# Minibinder mutations against methenyltetrahydrofolate cyclohydrolase

The target is methenyltetrahydrofolate cyclohydrolase from Bacteroidota.

Target sequence: MALEMDAFLPATPYGIMTLLERYNIDTRGKNCVVIGRSRIVGRPMSILMSSKGNPGDATVTLVHSHTPNIEEYTQKADIIIVALGAPKYLKGNMIKEGAVIVDVGITRVEDDGERGYHLEGDVDYETCEPKASWITPVPGGVGPMTRAMLMKNTLLAYKRYNK

Starting binder: RPPTFDEAFVERLQGLSLDEIAREWLIRVQFNYGDNEELIEGYRQDILYEARREYGEADPELYEEVRDLTHRIFDRVFAAIRAAQ

Folding the sequences together gives this model.
Amino acid sequence: MALEMDAFLPATPYGIMTLLERYNIDTRGKNCVVIGRSRIVGRPMSILMSSKGNPGDATVTLVHSHTPNIEEYTQKADIIIVALGAPKYLKGNMIKEGAVIVDVGITRVEDDGERGYHLEGDVDYETCEPKASWITPVPGGVGPMTRAMLMKNTLLAYKRYNK
Amino acid sequence: RPPTFDEAFVERLQGLSLDEIAREWLIRVQFNYGDNEELIEGYRQDILYEARREYGEADPELYEEVRDLTHRIFDRVFAAIRAAQ
Repeated sequence: MALEMDAFLPATPYGIMTLLERYNIDTRGKNCVVIGRSRIVGRPMSILMSSKGNPGDATVTLVHSHTPNIEEYTQKADIIIVALGAPKYLKGNMIKEGAVIVDVGITRVEDDGERGYHLEGDVDYETCEPKASWITPVPGGVGPMTRAMLMKNTLLAYKRYNK
Repeated sequence: RPPTFDEAFVERLQGLSLDEIAREWLIRVQFNYGDNEELIEGYRQDILYEARREYGEADPELYEEVRDLTHRIFDRVFAAIRAAQ
């Protein structure tokens, strides 16, 4: 992927399909844009999303760094899957209201924090989230909940049912 | 307005046993990190660091509960990843 930025594409195509199913994301008959044509994510996702099924049965457009005017495709898309390894590539002005956003790319970015780095996704969460109907979490911790808040809410759910 | 991913994730946890909660966390961390144990361990450590900073002095009992549950969940996550290898 983006070798100079230590980019990763850890999610498997089947893992992405499982996630869409578990969150009841309807893909049948939808316009899906896949940004990035990697052998391990982009290409397999274009096949899986266009295959028979739900998840599946989407019309898929596969775009990449040499596609001119990528925003013309993303602005019409119901579902966008980003697997580039390019931090904050997809911005809110590139998507329509109600888009489903799947952020697959992970990039290690050096910082002054305890571990010396943080993780960023390919989606600019701050500008995309207000417009999205569903958007995957940002691995770098910029979002509505901190990781600690998420586990605190897990604890609250656990205590209500388990003792 | 529709719930965020994290709000929907927390909603999925309601009524679940610890084993079921750990499976939801497994699916979540595998989406971001696959089976990369170094990155998943880093995520566990990030939770603990943030919990200590946010709750450690303000609510030490909450911090201890969050810490203990984090370990119980992530021990199960790692066990599941290793069992599948």

However plausible they look, all structures and binding effects here are computed, not measured.

## Helix 1 and its neighbors

The first step, Asp6→Phe/Phe9→Leu/Leu69→Thr, is predicted to be strongly unfavorable. Both helix 1 replacements still reach the target's Leu150. In helix 4, however, Leu69 lies against the target's Met151, Thr154, Leu155 and Tyr158, while threonine only grazes Met151 and Leu155. Lost hydrophobic coverage may contribute, and the starting binder remains the working design.

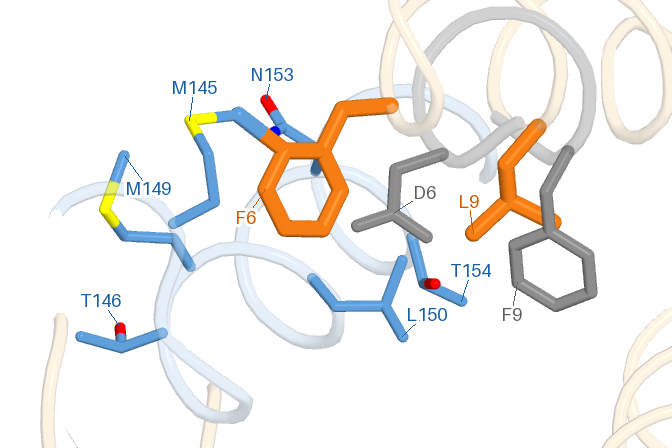
Asp6→Phe/Phe9→Leu near target Met145 and Leu150, with the old binder overlaid on the new pose (old side chains gray, new orange, target blue). In every panel, a dashed line is a polar contact in that particular model; the discussion ignores those that don't recur across predictions.

The Ala8→Pro/Phe9→Ile variant's predicted affinity drops sharply. Proline still touches the target's Tyr23, but isoleucine hardly reaches Leu150. Proline also lacks the backbone NH that a helix uses for hydrogen bonding, so either mutation could be responsible.

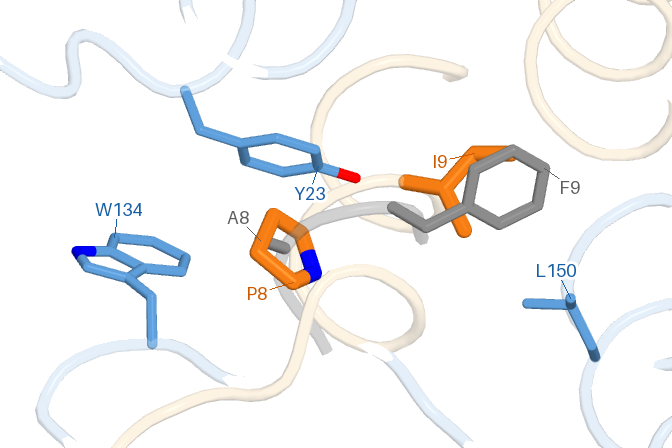
Phe9→Ile/Ala8→Pro beside target Tyr23, Trp134 and Leu150.

For Arg12→Tyr/Tyr55→Phe, the computed verdict is unfavorable. Phe55, in helix 3, keeps the contacts with target Ala148 and Lys152. Tyr12 still hydrogen-bonds to target Arg22 but loses arginine's contact with Tyr23, making position 12 the likelier cause.

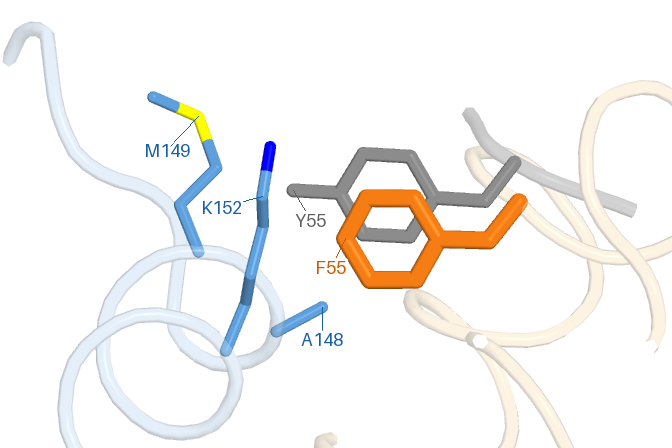
Tyr55→Phe beside target Ala148, Met149 and Lys152.

## The N-terminus and the central helices

Built into the working design, Pro2→Arg/Thr4→Ser/Tyr33→Phe tightens predicted binding. In the N-terminal loop, Arg2 settles against the target's Ser133 and Ser4 against Pro144, both previously just brushed. Phe33, in helix 2, keeps its contacts with target Ile106, Leu119 and Pro139. A better-seated terminus may explain the gain, and all three mutations carry forward.

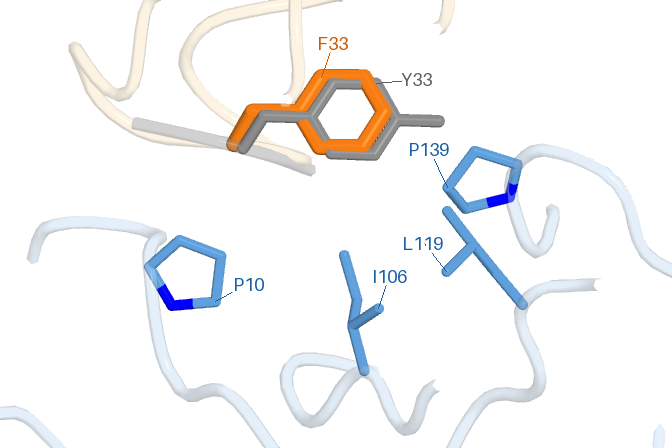
Tyr33→Phe among target Pro10, Ile106, Leu119 and Pro139.

Ala8→Pro/Ile21→Lys comes out strongly unfavorable in the prediction, with no reliable bound structure. Ile21, in helix 2, normally rests against the target's Tyr158. A charge could suit that aromatic surface poorly, but proline in helix 1 is again a suspect.

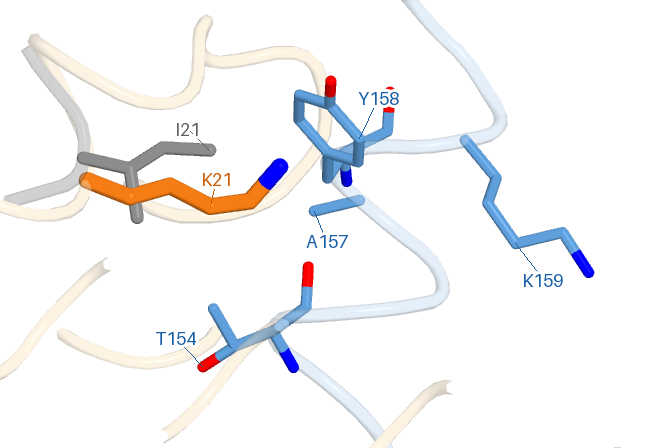
Ile21→Lys near target Ala157 and Tyr158, overlaid on the earlier design's pose.

The Glu24→Lys/Glu54→Arg/Leu69→Arg variant's expected affinity falls steeply, and its placement is uncertain. Lys24 replaces a salt bridge to target Arg22 with a like charge, and Arg69 brings a charge to the largely hydrophobic patch around target Met151. Both look costlier than replacing Glu54, which only skims target Ala148 here.

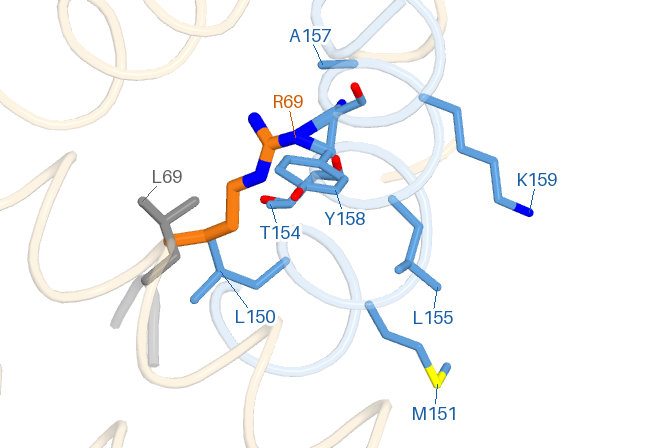
Leu69→Arg near target Met151, Thr154, Leu155 and Tyr158.

Looking at Ala8→Leu/Phe33→Tyr, the predicted verdict is favorable. Leucine suits a helix and offers the target's Tyr23 more nonpolar surface than alanine does. The restored Tyr33 keeps target Ile106 and Leu119 but loses Pro139 in this model. Leu8 is the more plausible contributor, though it is not tested alone, and both join the working design.

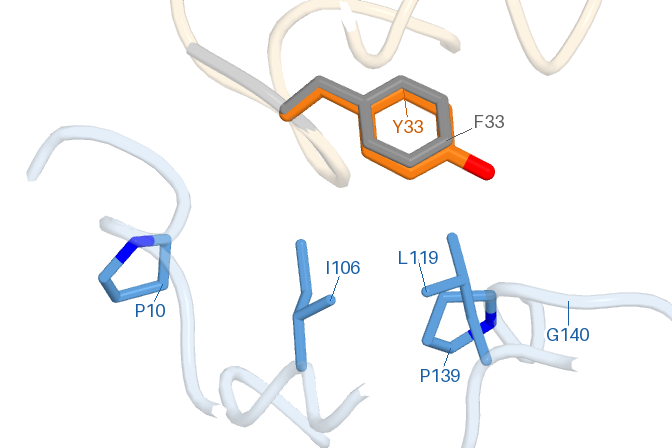
Phe33→Tyr near target Ile106, Leu119 and Pro139.

Introducing Ile27→Pro/Phe31→Ala/Gln45→Trp greatly loosens modelled binding. Phe31, in helix 2, fills a pocket lined by target Ile16, Leu19, Val102, Thr136 and Pro137, of which alanine reaches only Leu19. Pro27 still touches target Arg22 but may distort the helix. Trp45 finds no lasting partner, so probably offers no compensation.

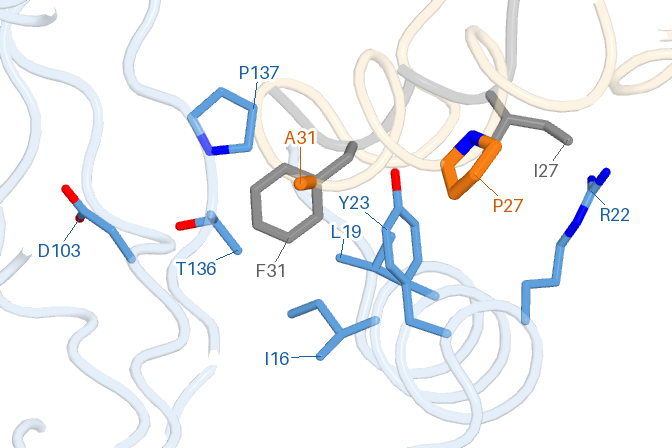
Phe31→Ala/Ile27→Pro near target Ile16, Leu19, Arg22 and Thr136.

## Aromatic anchors and the interface edges

Phe5→Leu/Glu7→Lys is computed to be highly unfavorable. In helix 1, Leu5 retains target Tyr23 and the stretch from Trp134 to Pro137, but loses Leu19. Position 7 just grazes target Met145 with either side chain. The contacts hardly explain so large a drop, though the missing ring or reversed charge could matter.

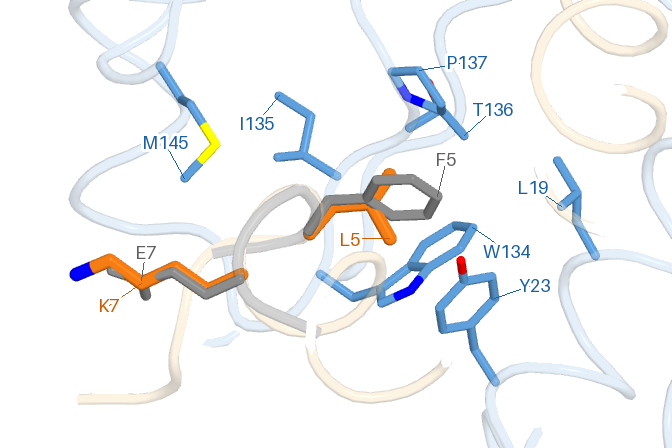
Phe5→Leu/Glu7→Lys near target Leu19, Tyr23, Trp134 and Met145.

The Arg23→Glu/Phe74→Ile variant's predicted affinity increases. The binder's Arg23, in helix 2, sits close to the target's Arg22, so glutamate plausibly relieves repulsion. Neither it nor Ile74, in helix 4, holds a steady target contact. The binder's Trp25 gains packing against target Thr154, while Leu69 and Arg72 lose their contacts with target Tyr158. Both mutations carry forward.

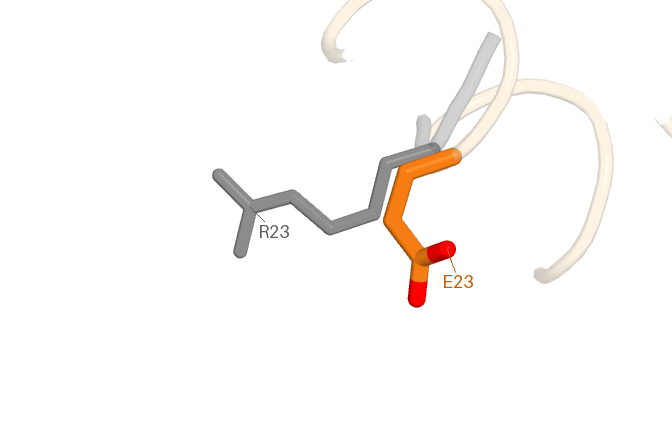
Arg23→Glu, with no target residue close enough to be drawn.

With Phe5→Tyr/Glu54→Leu, the computed verdict is neutral, and the working design stays. Tyrosine keeps target Tyr23, Trp134, Thr136 and Pro137. Like leucine, it loses Leu19, which suggests that the ring matters more than that contact. Leu54 gives up a hydrogen bond to target Thr146 at no evident net cost.

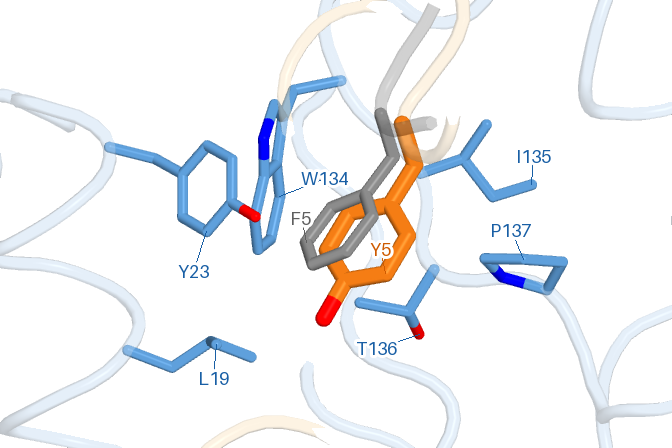
Phe5→Tyr among target Leu19, Tyr23, Trp134 and Pro137.

Added to the working design, Phe9→Val/Leu69→Met weakens predicted binding considerably. Met69 keeps target Met151 and Leu155, trading Thr154 for Tyr158, whereas Val9 loses target Leu150 altogether. Leucine, isoleucine and valine at position 9 all appear in much poorer variants, hinting that phenylalanine's broad ring is needed, although each comes with other mutations.

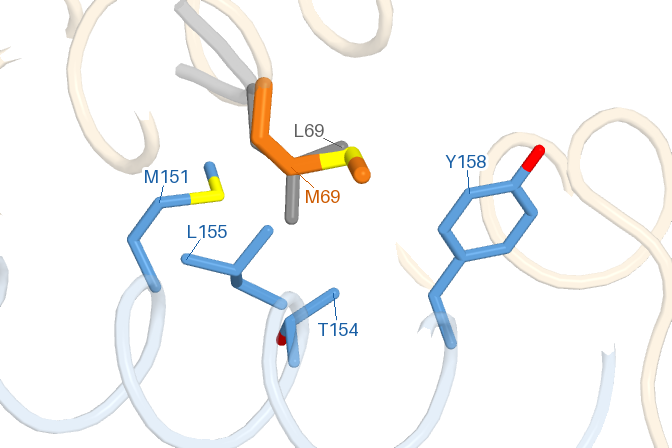
Leu69→Met beside target Met151, Thr154, Leu155 and Tyr158.

## Polar contacts and the helix 4 face

Arg28→Glu/Tyr33→Asp/Glu65→Lys is predicted to be very unfavorable and yields no trustworthy complex. In the working design, Arg28 lies along target Pro137 and Leu150, and Tyr33 covers Leu119 and Pro139, hydrogen-bonding to the latter's backbone. Short acidic side chains probably suit these nonpolar surfaces badly. Lys65 also replaces a salt bridge to target Lys159 with a like charge.

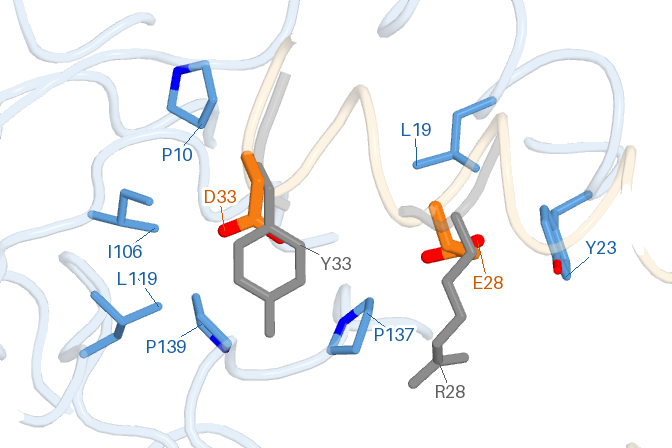
Arg28→Glu/Tyr33→Asp near target Leu119, Pro137 and Pro139, overlaid on the earlier design's pose.

The Arg2→Met/Arg12→Asp/Gln14→Leu variant's modelled affinity plunges, and its binding position is unresolved. Methionine cannot reproduce Arg2's side-chain hydrogen bonding to the backbone at target Glu129 and Ala132. Aspartate seems a natural partner for target Arg22, but Arg12 hydrogen-bonds to that residue's backbone and reaches Tyr23, so length may outweigh charge. Replacing Gln14, in a loop against target Ala157 and Tyr161, could also contribute.

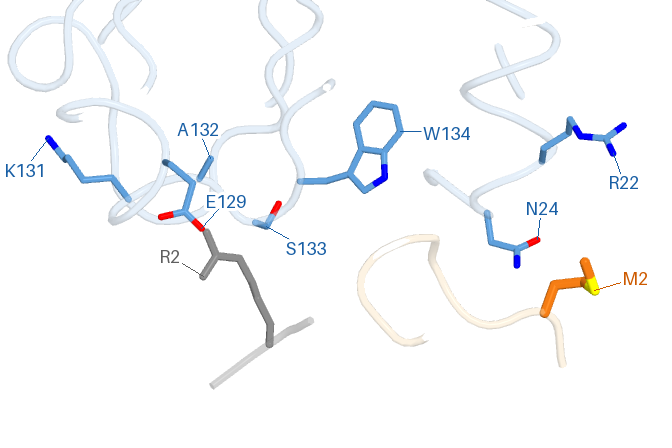
Arg2→Met near target Glu129, Ala132 and Ser133, overlaid on the earlier design's pose.

For Thr70→Ser/Arg72→Glu, the predicted verdict is neutral, and neither is kept. In helix 4, serine preserves the contact with target Met151. Arg72 by now only brushes target Tyr158, so little seems lost when glutamate makes no steady contact.

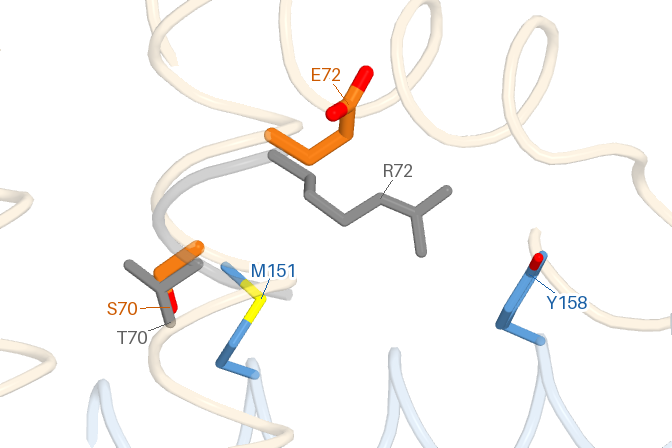
Thr70→Ser/Arg72→Glu near target Met151 and Tyr158.

Engineered into the working design, Arg12→Ser/Glu24→Gln loosens expected binding substantially. Ser12 no longer holds target Arg22 or Tyr23, and Gln24 reduces the salt bridge with Arg22 to a hydrogen bond. Both apparently weaken the grip on the same target residue.

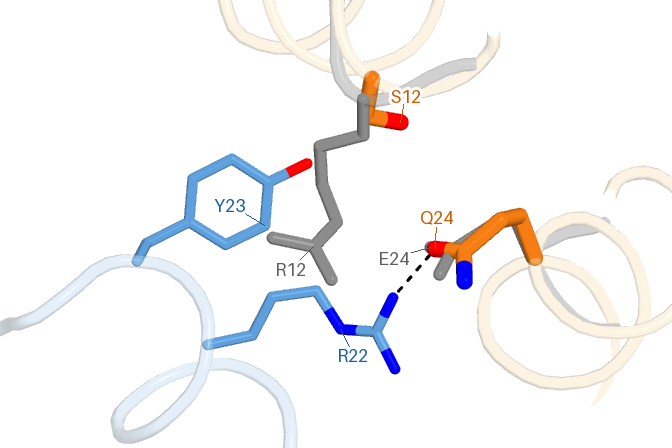
Arg12→Ser/Glu24→Gln beside target Arg22 and Tyr23.

Leu13→Tyr/Leu18→Ala/Leu69→Ile is computed to be strongly unfavorable, leaving no dependable docked structure. Tyrosine may crowd the site where Leu13 meets target Thr154, and isoleucine branches differently from Leu69 against target Met151 and Leu155. Leu18 scarcely reaches target Tyr158 but might support the binder's fold. The cause remains open.

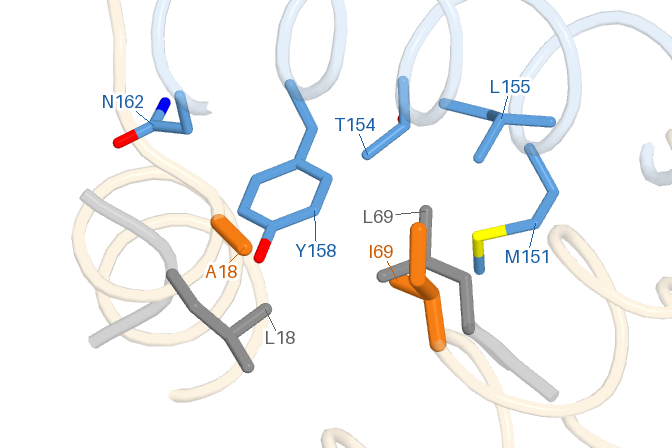
Leu69→Ile/Leu18→Ala near target Met151, Leu155 and Tyr158, overlaid on the earlier design's pose.

## What this target wants from a binder

The best design carries Pro2→Arg/Thr4→Ser/Ala8→Leu/Arg23→Glu/Phe74→Ile, with Tyr33 as in the original. Its interface is confidently modelled, and its predicted binding is far better than the starting binder's.

Final sequence: RRPSFDELFVERLQGLSLDEIAEEWLIRVQFNYGDNEELIEGYRQDILYEARREYGEADPELYEEVRDLTHRIIDRVFAAIRAAQ

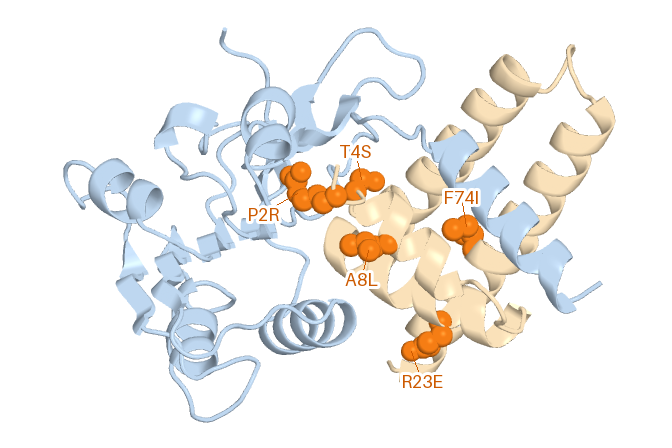
The final complex, with the target pale blue, the binder pale orange and the changed side chains as orange spheres.

Because every step combines mutations, single-position preferences are inferences. The predictions favor aromatic anchors on the binder: Phe or Tyr at 5 against target Tyr23 and Trp134, Phe9 on Leu150, Phe31 in the pocket by Ile16 and Val102, and Phe or Tyr at 33 over Leu119. They also favor Leu8 against target Tyr23 and Leu69 against Met151 and Leu155, where all replacements tried accompany large losses.

Around target Arg22, the models prefer the long reach of the binder's Arg12, an acidic Glu24 and no positive charge at 23. Arg2 suits the target backbone near Glu129. The binder's Trp25 on target Met151 and Thr154, and the salt bridges from its Asp46 and Glu50 to target Arg147, persist in the final model but are never mutated.

Binder positions 54, 70 and 72 look tolerant of the changes in the neutral steps. The predictions argue against prolines in the contact helices, shrinking the aromatic anchors, new charges on hydrophobic patches, and reversing the acids that pair with target Arg22 and Lys159.